Q: What surface does this nanobody cover on its target, a LysR family transcriptional regulator from Alphaproteobacteria?
The target sequence is: MIALAIGPPLRVAVVATPGYLNDHPAPMEPADLTAHRCVAYGDAHGDLSPWSFERDGRAVTVTPGRGPVFNDGDLLVAAALEGFGILYILEDLVAAPIADGRLTRLLEPWCEPFAGYHLYYADRRGTAAFELFKETLRESRAV
The starting nanobody is: QVQLQESGGGLVQAGGSLRLSCAASGNSGSDRGRGWYRQAPGKEREFVAAILQGDVTSYADSVKGRFTISRDNAKNTVYLQMNSLKPEDTAVYYCASAGGDYWGQGTQVTVSS

The predicted pose of the binder on its target:
Amino acid sequence: MIALAIGPPLRVAVVATPGYLNDHPAPMEPADLTAHRCVAYGDAHGDLSPWSFERDGRAVTVTPGRGPVFNDGDLLVAAALEGFGILYILEDLVAAPIADGRLTRLLEPWCEPFAGYHLYYADRRGTAAFELFKETLRESRAV
Amino acid sequence: QVQLQESGGGLVQAGGSLRLSCAASGNSGSDRGRGWYRQAPGKEREFVAAILQGDVTSYADSVKGRFTISRDNAKNTVYLQMNSLKPEDTAVYYCASAGGDYWGQGTQVTVSS
Repeated sequence: MIALAIGPPLRVAVVATPGYLNDHPAPMEPADLTAHRCVAYGDAHGDLSPWSFERDGRAVTVTPGRGPVFNDGDLLVAAALEGFGILYILEDLVAAPIADGRLTRLLEPWCEPFAGYHLYYADRRGTAAFELFKETLRESRAV
Repeated sequence: QVQLQESGGGLVQAGGSLRLSCAASGNSGSDRGRGWYRQAPGKEREFVAAILQGDVTSYADSVKGRFTISRDNAKNTVYLQMNSLKPEDTAVYYCASAGGDYWGQGTQVTVSS
């Protein structure tokens, strides 16, 4: 099945407050996230979406843990802004707090852009970014 | 600077209840989110519950349905109501600011069978 183009390329951002990072050294690669508190997306069954990364053709996934779980993008961003831990989310949802310094961007070389239409096809893989993207589209289209 | 003080710990029999309190004081006693964590002997400190600004809550799976986090902003105090306690809930319970910048000294909870 070939996914249809539905918009410009998308990118995830990994972010945390400077305050959190003062007490917890920034991760240098995705595997380091296992030692961090992570603000995670959980579905209606409580299952956590893994965080997917890619750099130079190497794919890595990490299951977030040690922190709070929400099923809503706005709540995830709010928790990250309050310093509860590291968040993995669509970049557009955290662009403003990155720009004004409330959130520091992490693991940027592992967060390459991807095509929006590819998200529909990848839904069967259960990535955190894809689940949040679907939720954002449903909420914006409900009006 | 914020100081956090836990209270309400103690010895209780399995099936019992306790309510922990986390009072905040100091110059920046703002309405920030707070969390409860616990550390059993020989184990890593683990997340228990969080309350965000606006009173949105999240719980670890192991306590969901048994523990309730709440706050009283007039007293700058966050509570953890612990019901249906089990021996595996035995731990030192810590209150922390959301960013982990400030921690209490901990309060011991011991659940006997």

A: It covers a patch of helix and loop where the target's P68, F70, L75, A79 and F84 offer nonpolar surface, bordered by the charged D23, R37, R66 and E82. Numbering is sequential along each chain, not by an antibody scheme. All structures and binding effects here are computed, and however reasonable they look, none is measured.

Q: What does R to K at position 32, in the binder's CDR1, do?

A: The variant is predicted to bind more tightly and becomes the parent sequence, the best so far, on which further mutations are made. Both side chains are positive and only graze the target's E82, so the contacts don't explain the gain.

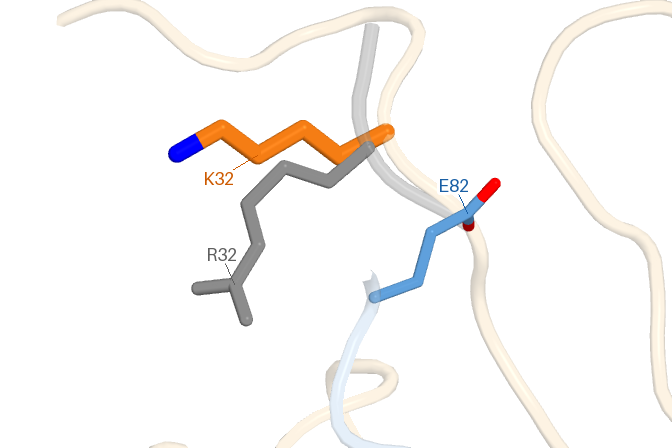
R to K at position 32 near the target's E82, with the old side chain gray, the new one orange and target residues blue. Only one of the repeated predictions is pictured each time, with dashes for its possible hydrogen bonds; the description keeps to bonds found in a majority of the models.

Q: What about R to I at position 34 in CDR1, with A to Y at position 98 in CDR3?

A: The calculation strongly disfavors the pair and finds no reliable pose. In the parent sequence, R34 hardly reaches the target's F84, while A98 sits against its E82 and F84 and makes a backbone hydrogen bond to its R37. Tyrosine may crowd that spot, but either mutation could be responsible.

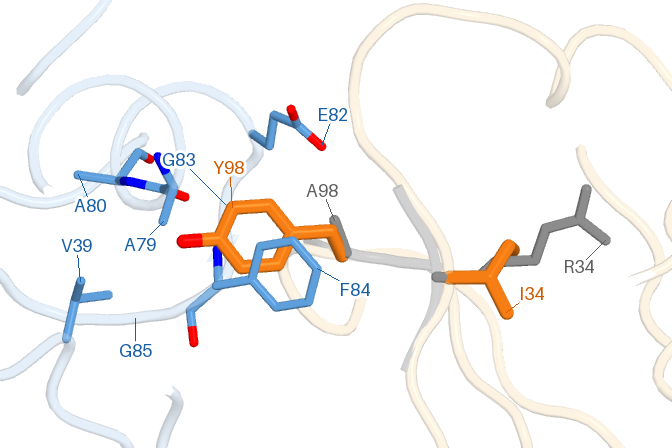
A to Y at position 98 and R to I at position 34, laid onto the earlier pose near the target's E82, G83 and F84.

Q: And S to G at position 58 in CDR2, with D to N at position 101 in CDR3?

A: This variant comes out far behind in the prediction, with its placement uncertain. The binder's S58 lies against the target's P68 and F70 and hydrogen-bonds to the backbone of V69, a bond that needs the hydroxyl glycine lacks. Neutralizing D101 should ease repulsion from the target's D23, so I suspect the glycine, though the two aren't separated.

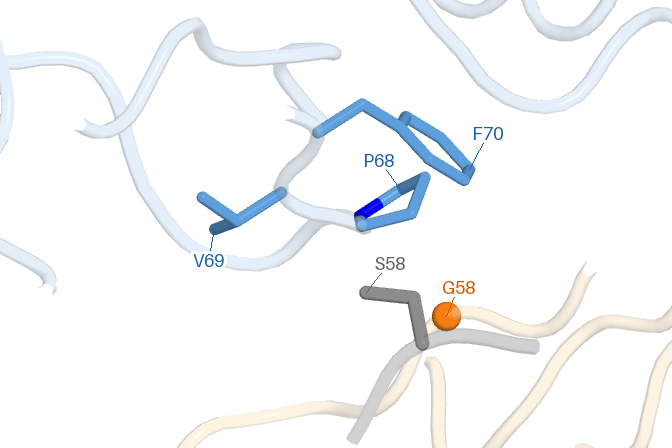
S to G at position 58, with the target's P68, V69 and F70.

Q: How does Q to S at position 53 in CDR2 fare with A to P at position 98?

A: The modelled interaction gets much stronger, and both mutations enter the parent sequence. Like glutamine, S53 bonds to the target's E82 through its backbone, and its hydroxyl adds another hydrogen bond. P98 gives up alanine's contacts with the target's R37 and E82 but rests against G83 and F84, and its ring may stiffen the loop. The binder's D101 also gains contact with the target's D23 and a salt bridge to R37. Neither mutation can take the credit alone.

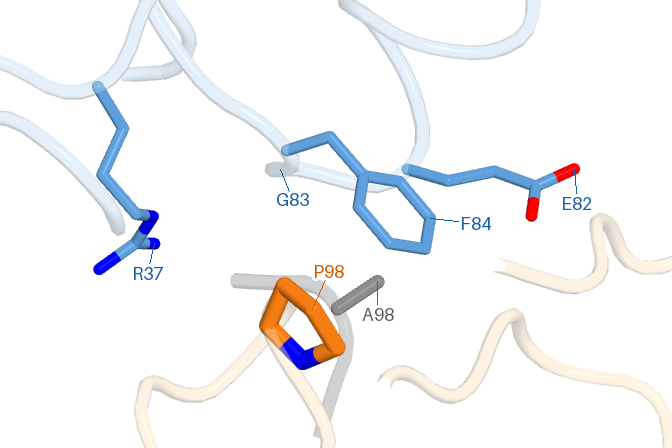
A to P at position 98, with the target's R37, E82, G83 and F84.

Q: What happens with S to D at position 53?

A: Predicted binding is about the same, so serine stays. Aspartate keeps the backbone hydrogen bond to the target's E82 and loses the side-chain one. That suggests the hydroxyl is dispensable, and even a negative charge is tolerated here.

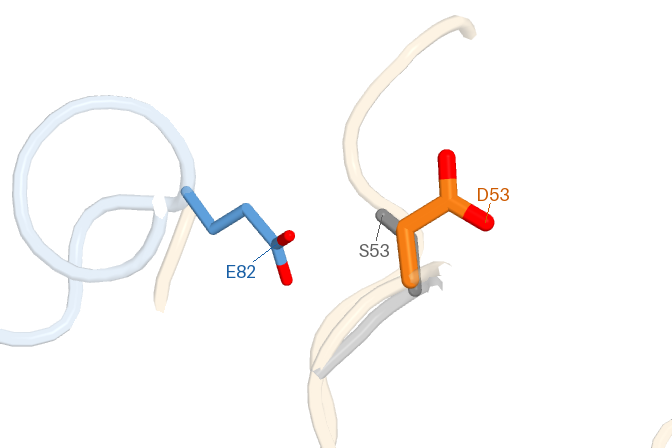
S to D at position 53, beside the target's E82.

Q: And S to Y at position 53, with T to R at position 57, also in CDR2?

A: The pair is predicted to bind far more weakly. Y53 retains only the backbone bond to the target's E82, and the binder's G99 loses its own backbone bond to that residue. Position 57 just brushes the target's F70 either way. Since aspartate manages without serine's hydroxyl, added bulk or the new positive charge seems a likelier cause.

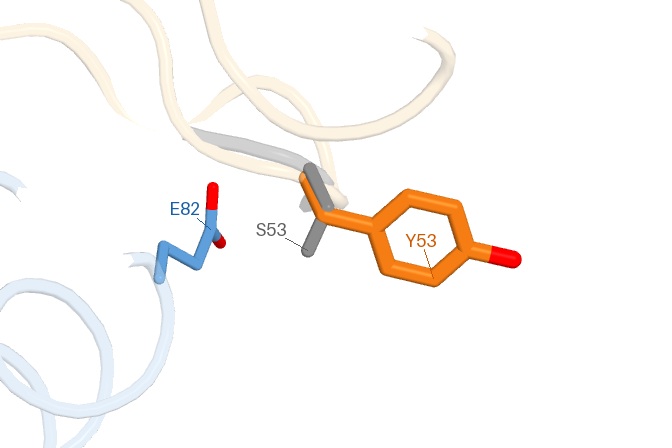
S to Y at position 53, beside the target's E82.

Q: What of L to F at position 52 in CDR2, with S to K at position 53?

A: They are heavily disfavored by the calculation, which cannot place the binder with confidence. The binder's L52 normally nestles among the target's F70, A79, E82 and F84, where a rigid ring may not fit. Lysine might seem a good partner for E82, but it shows no sign of rescuing the pair and could be part of the problem.

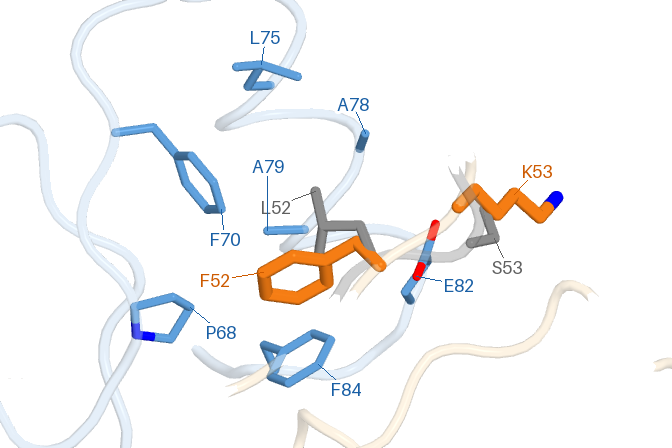
L to F at position 52 and S to K at position 53, laid onto the earlier pose near the target's F70, A79, E82 and F84.

Q: What does S to I at position 58 do alone?

A: The modelled interaction gets much weaker, and no trustworthy pose emerges. Isoleucine might appear to suit the target's nonpolar P68 and F70, but it is branched and cannot hydrogen-bond to the V69 backbone. The site seems to need something small and polar.

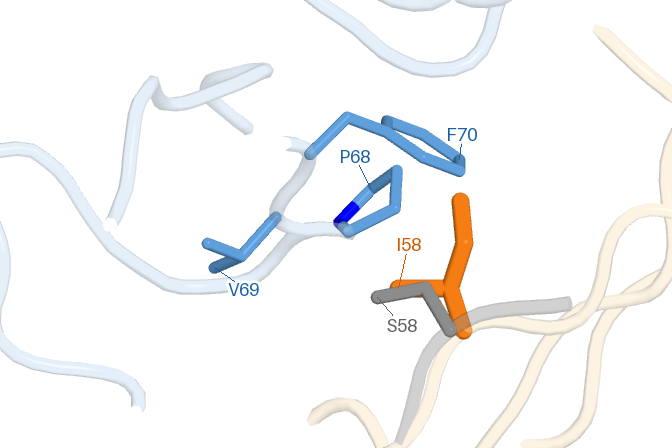
S to I at position 58, laid onto the earlier pose by the target's P68, V69 and F70.

Q: How about R to M at position 34, with V to A at position 56 in CDR2?

A: This variant comes out ahead in the prediction and becomes the parent sequence. Methionine, like arginine, only skims the target's F84. A56 keeps valine's contact with the target's L75 but loses F70, and the binder's L52 no longer leans on E82. Lost contacts don't explain a gain, and either mutation may be behind it.

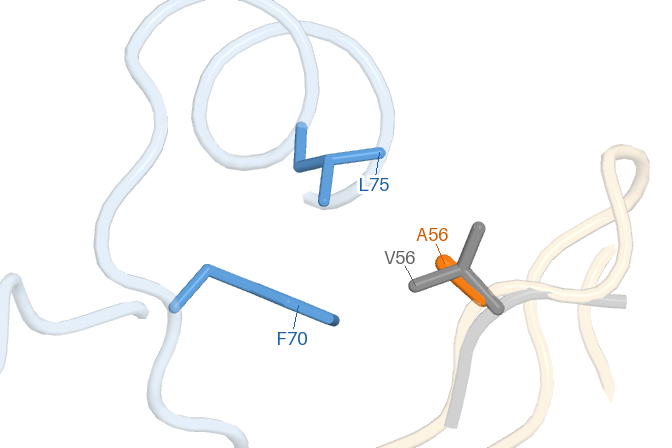
V to A at position 56, with the target's F70 and L75.

Q: And I to Y at position 51, in CDR2?

A: It is predicted to bind more weakly, so isoleucine stays. Both residues have only marginal contact with the target's F84. The cause may lie within the nanobody, where a larger side chain could disturb the support for CDR2.

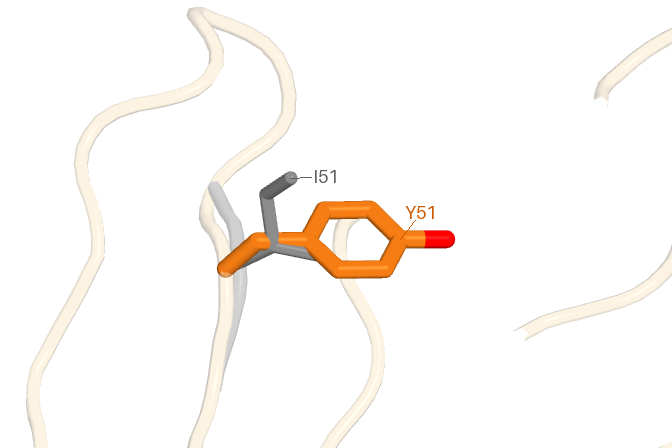
I to Y at position 51, with no target residue close enough to be drawn.

Q: What follows from P to Y at position 98?

A: The calculation disfavors it. Proline rests on the target's F84, whereas tyrosine merely grazes E82 and G83. The binder's G99 trades its backbone bond with the target's E82 for one with R37, and D101 loses contact with the target's D23. The large ring appears to shift CDR3 without gaining useful packing.

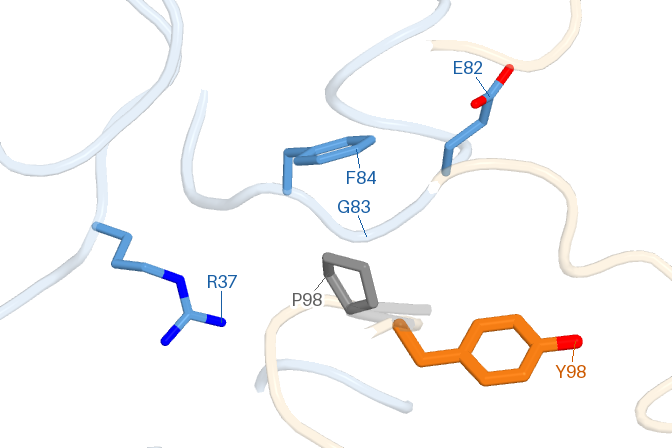
P to Y at position 98, with the target's R37, E82, G83 and F84.

Q: What about L to I at position 52?

A: The modelled interaction is essentially unchanged, and leucine is kept. Isoleucine preserves the contacts with the target's F70, A79 and F84 and adds L75. This hydrophobic spot seems to accept either shape of an aliphatic side chain this size.

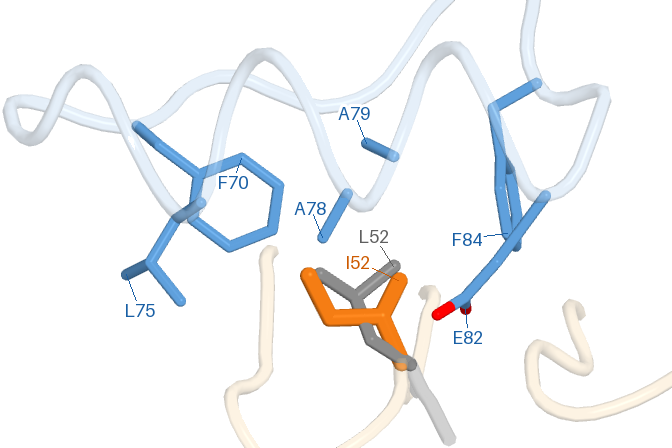
L to I at position 52, among the target's F70, L75, A79 and F84.

Q: And S to G at position 58, with P to I at position 98?

A: Much weaker binding is predicted, without a dependable pose. Glycine removes the hydroxyl that bonds to the target's V69, while isoleucine replaces the compact ring lying on its F84. Both variants with G58 fare badly, but each carries a second mutation, so glycine's share is unknown.

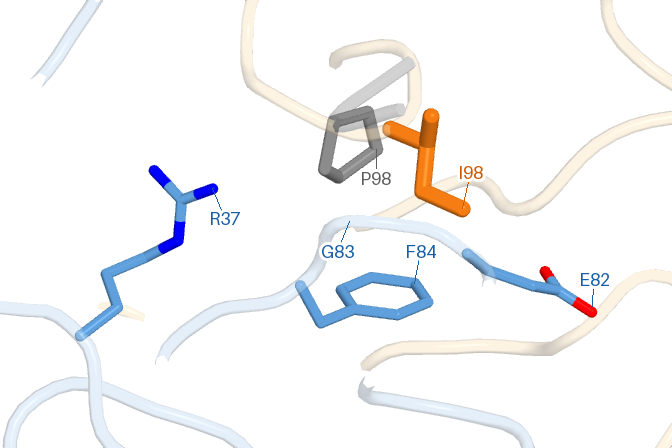
P to I at position 98, with the target's R37, E82, G83 and F84.

Q: What do G to R at position 33 and G to M at position 35, both in CDR1, do?

A: They come out about level in the prediction and are not carried forward. G33 bonds through its backbone to the target's E82, whereas R33 bonds to that residue's backbone and lies against it and F84. M35 turns a faint touch on F84 into contact with the target's F84 and R37. The binder's Y37 gains a hydrogen bond to the target's R66 backbone and L52 regains E82, but G99 loses its bond to E82. Gains and losses may cancel.

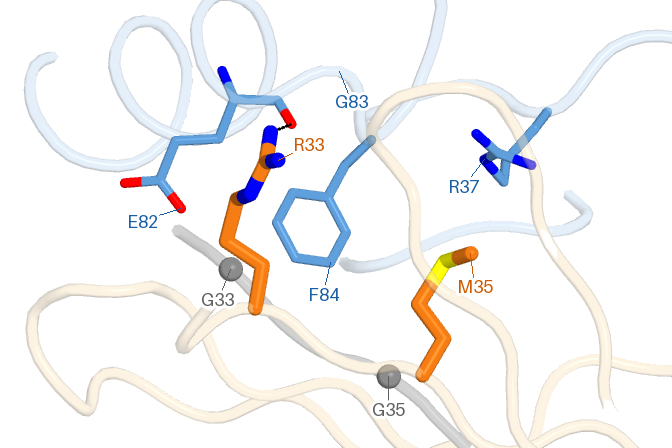
G to R at position 33 and G to M at position 35, with the target's R37, E82, G83 and F84.

Q: How does S to M at position 58 fare?

A: It falls far behind in the prediction, and its pose is unresolved. Methionine is flexible and unbranched, so branching alone is unlikely to explain the isoleucine result. Both are larger than serine, and neither can donate its hydrogen bond to the target's V69.

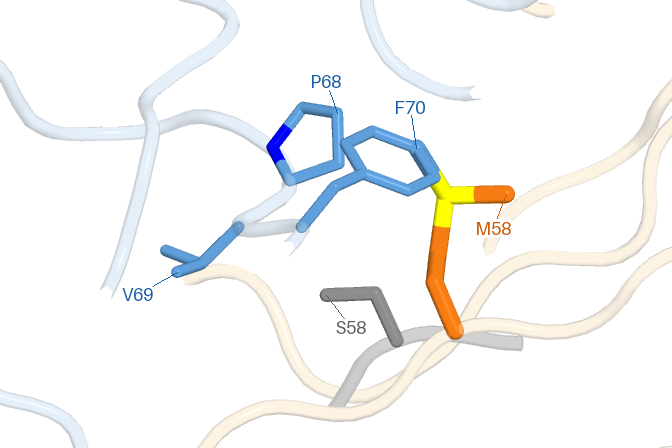
S to M at position 58, with the target's P68, V69 and F70.

Q: What about L to Y at position 52, with P to I at position 98?

A: The calculation strongly disfavors this variant and settles on no convincing arrangement. Both original residues contact the target's F84, and L52 also meets its F70 and A79. Tyrosine may be too bulky there, as phenylalanine may be, but neither ring is seen on its own.

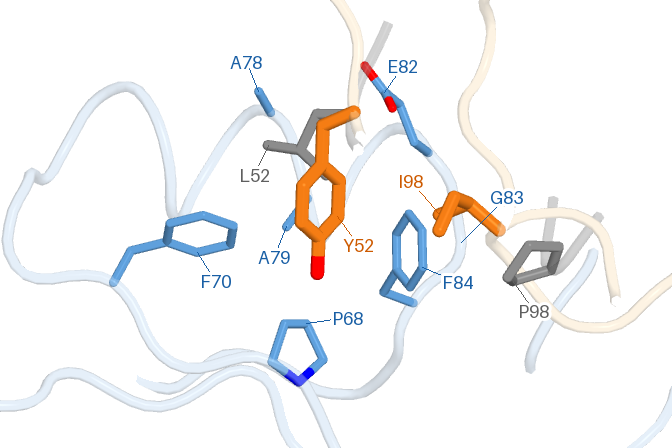
L to Y at position 52 and P to I at position 98, laid onto the earlier pose near the target's F70, A79 and F84.

Q: And L to D at position 52, with P to K at position 98?

A: The modelled interaction gets far weaker, and the binder's position is in doubt. Two nonpolar residues covering the target's F84 become charged, and aspartate would also sit near its negative E82. Burying charge is probably costly, though the blame can't be divided.

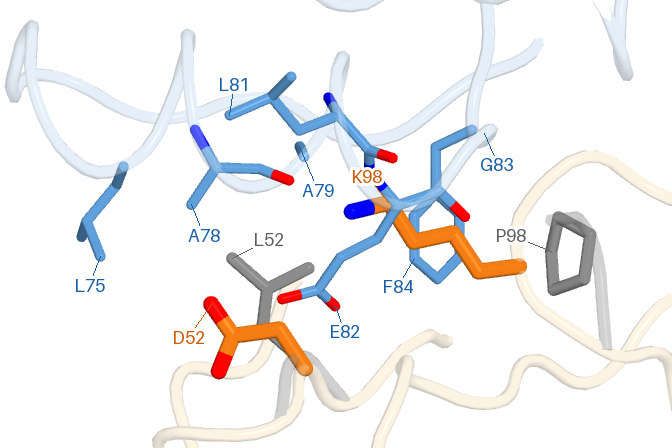
L to D at position 52 and P to K at position 98, laid onto the earlier pose near the target's A79, E82 and F84.

Q: Which design is best overall?

A: The one carrying K32, M34, S53, A56 and P98, which is predicted to bind far more tightly than the start, with a confidently modelled interface.
Its sequence is: QVQLQESGGGLVQAGGSLRLSCAASGNSGSDKGMGWYRQAPGKEREFVAAILSGDATSYADSVKGRFTISRDNAKNTVYLQMNSLKPEDTAVYYCASPGGDYWGQGTQVTVSS

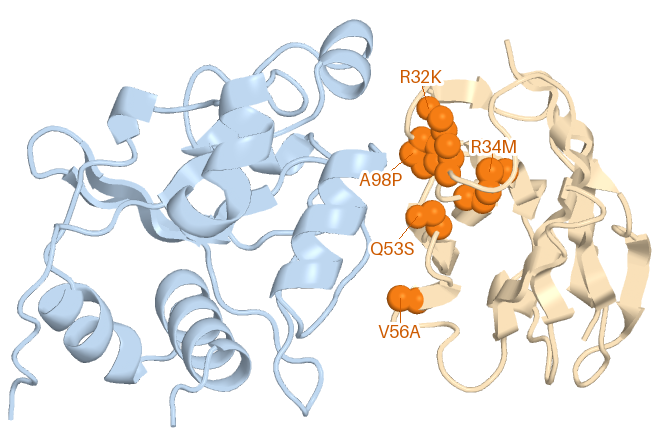
The whole final complex, with the target pale blue, the binder pale orange and side chains that differ from the start as orange spheres.

Q: What does this target want from a binder?

A: The predictions favor compact nonpolar residues over the target's hydrophobic patch: leucine or isoleucine at binder position 52 against F70, A79 and F84, with A50 and P98 also on F84, and A56 on L75. They favor serine at binder position 58, bonding to the target's V69 backbone, and a small residue such as serine or aspartate at 53.

The target's E82 takes backbone hydrogen bonds from the binder's G33, S53 and G99. In the framework, the binder's E44 forms a salt bridge with the target's R66, and F47 covers R66, G67 and P68, though neither position is varied.

The predictions argue against larger hydrophobic residues at binder position 58 and tyrosine at 51 or 98. Aromatic or charged residues at 52 and long or bulky ones at 53 also look risky, although that evidence comes only from paired mutations.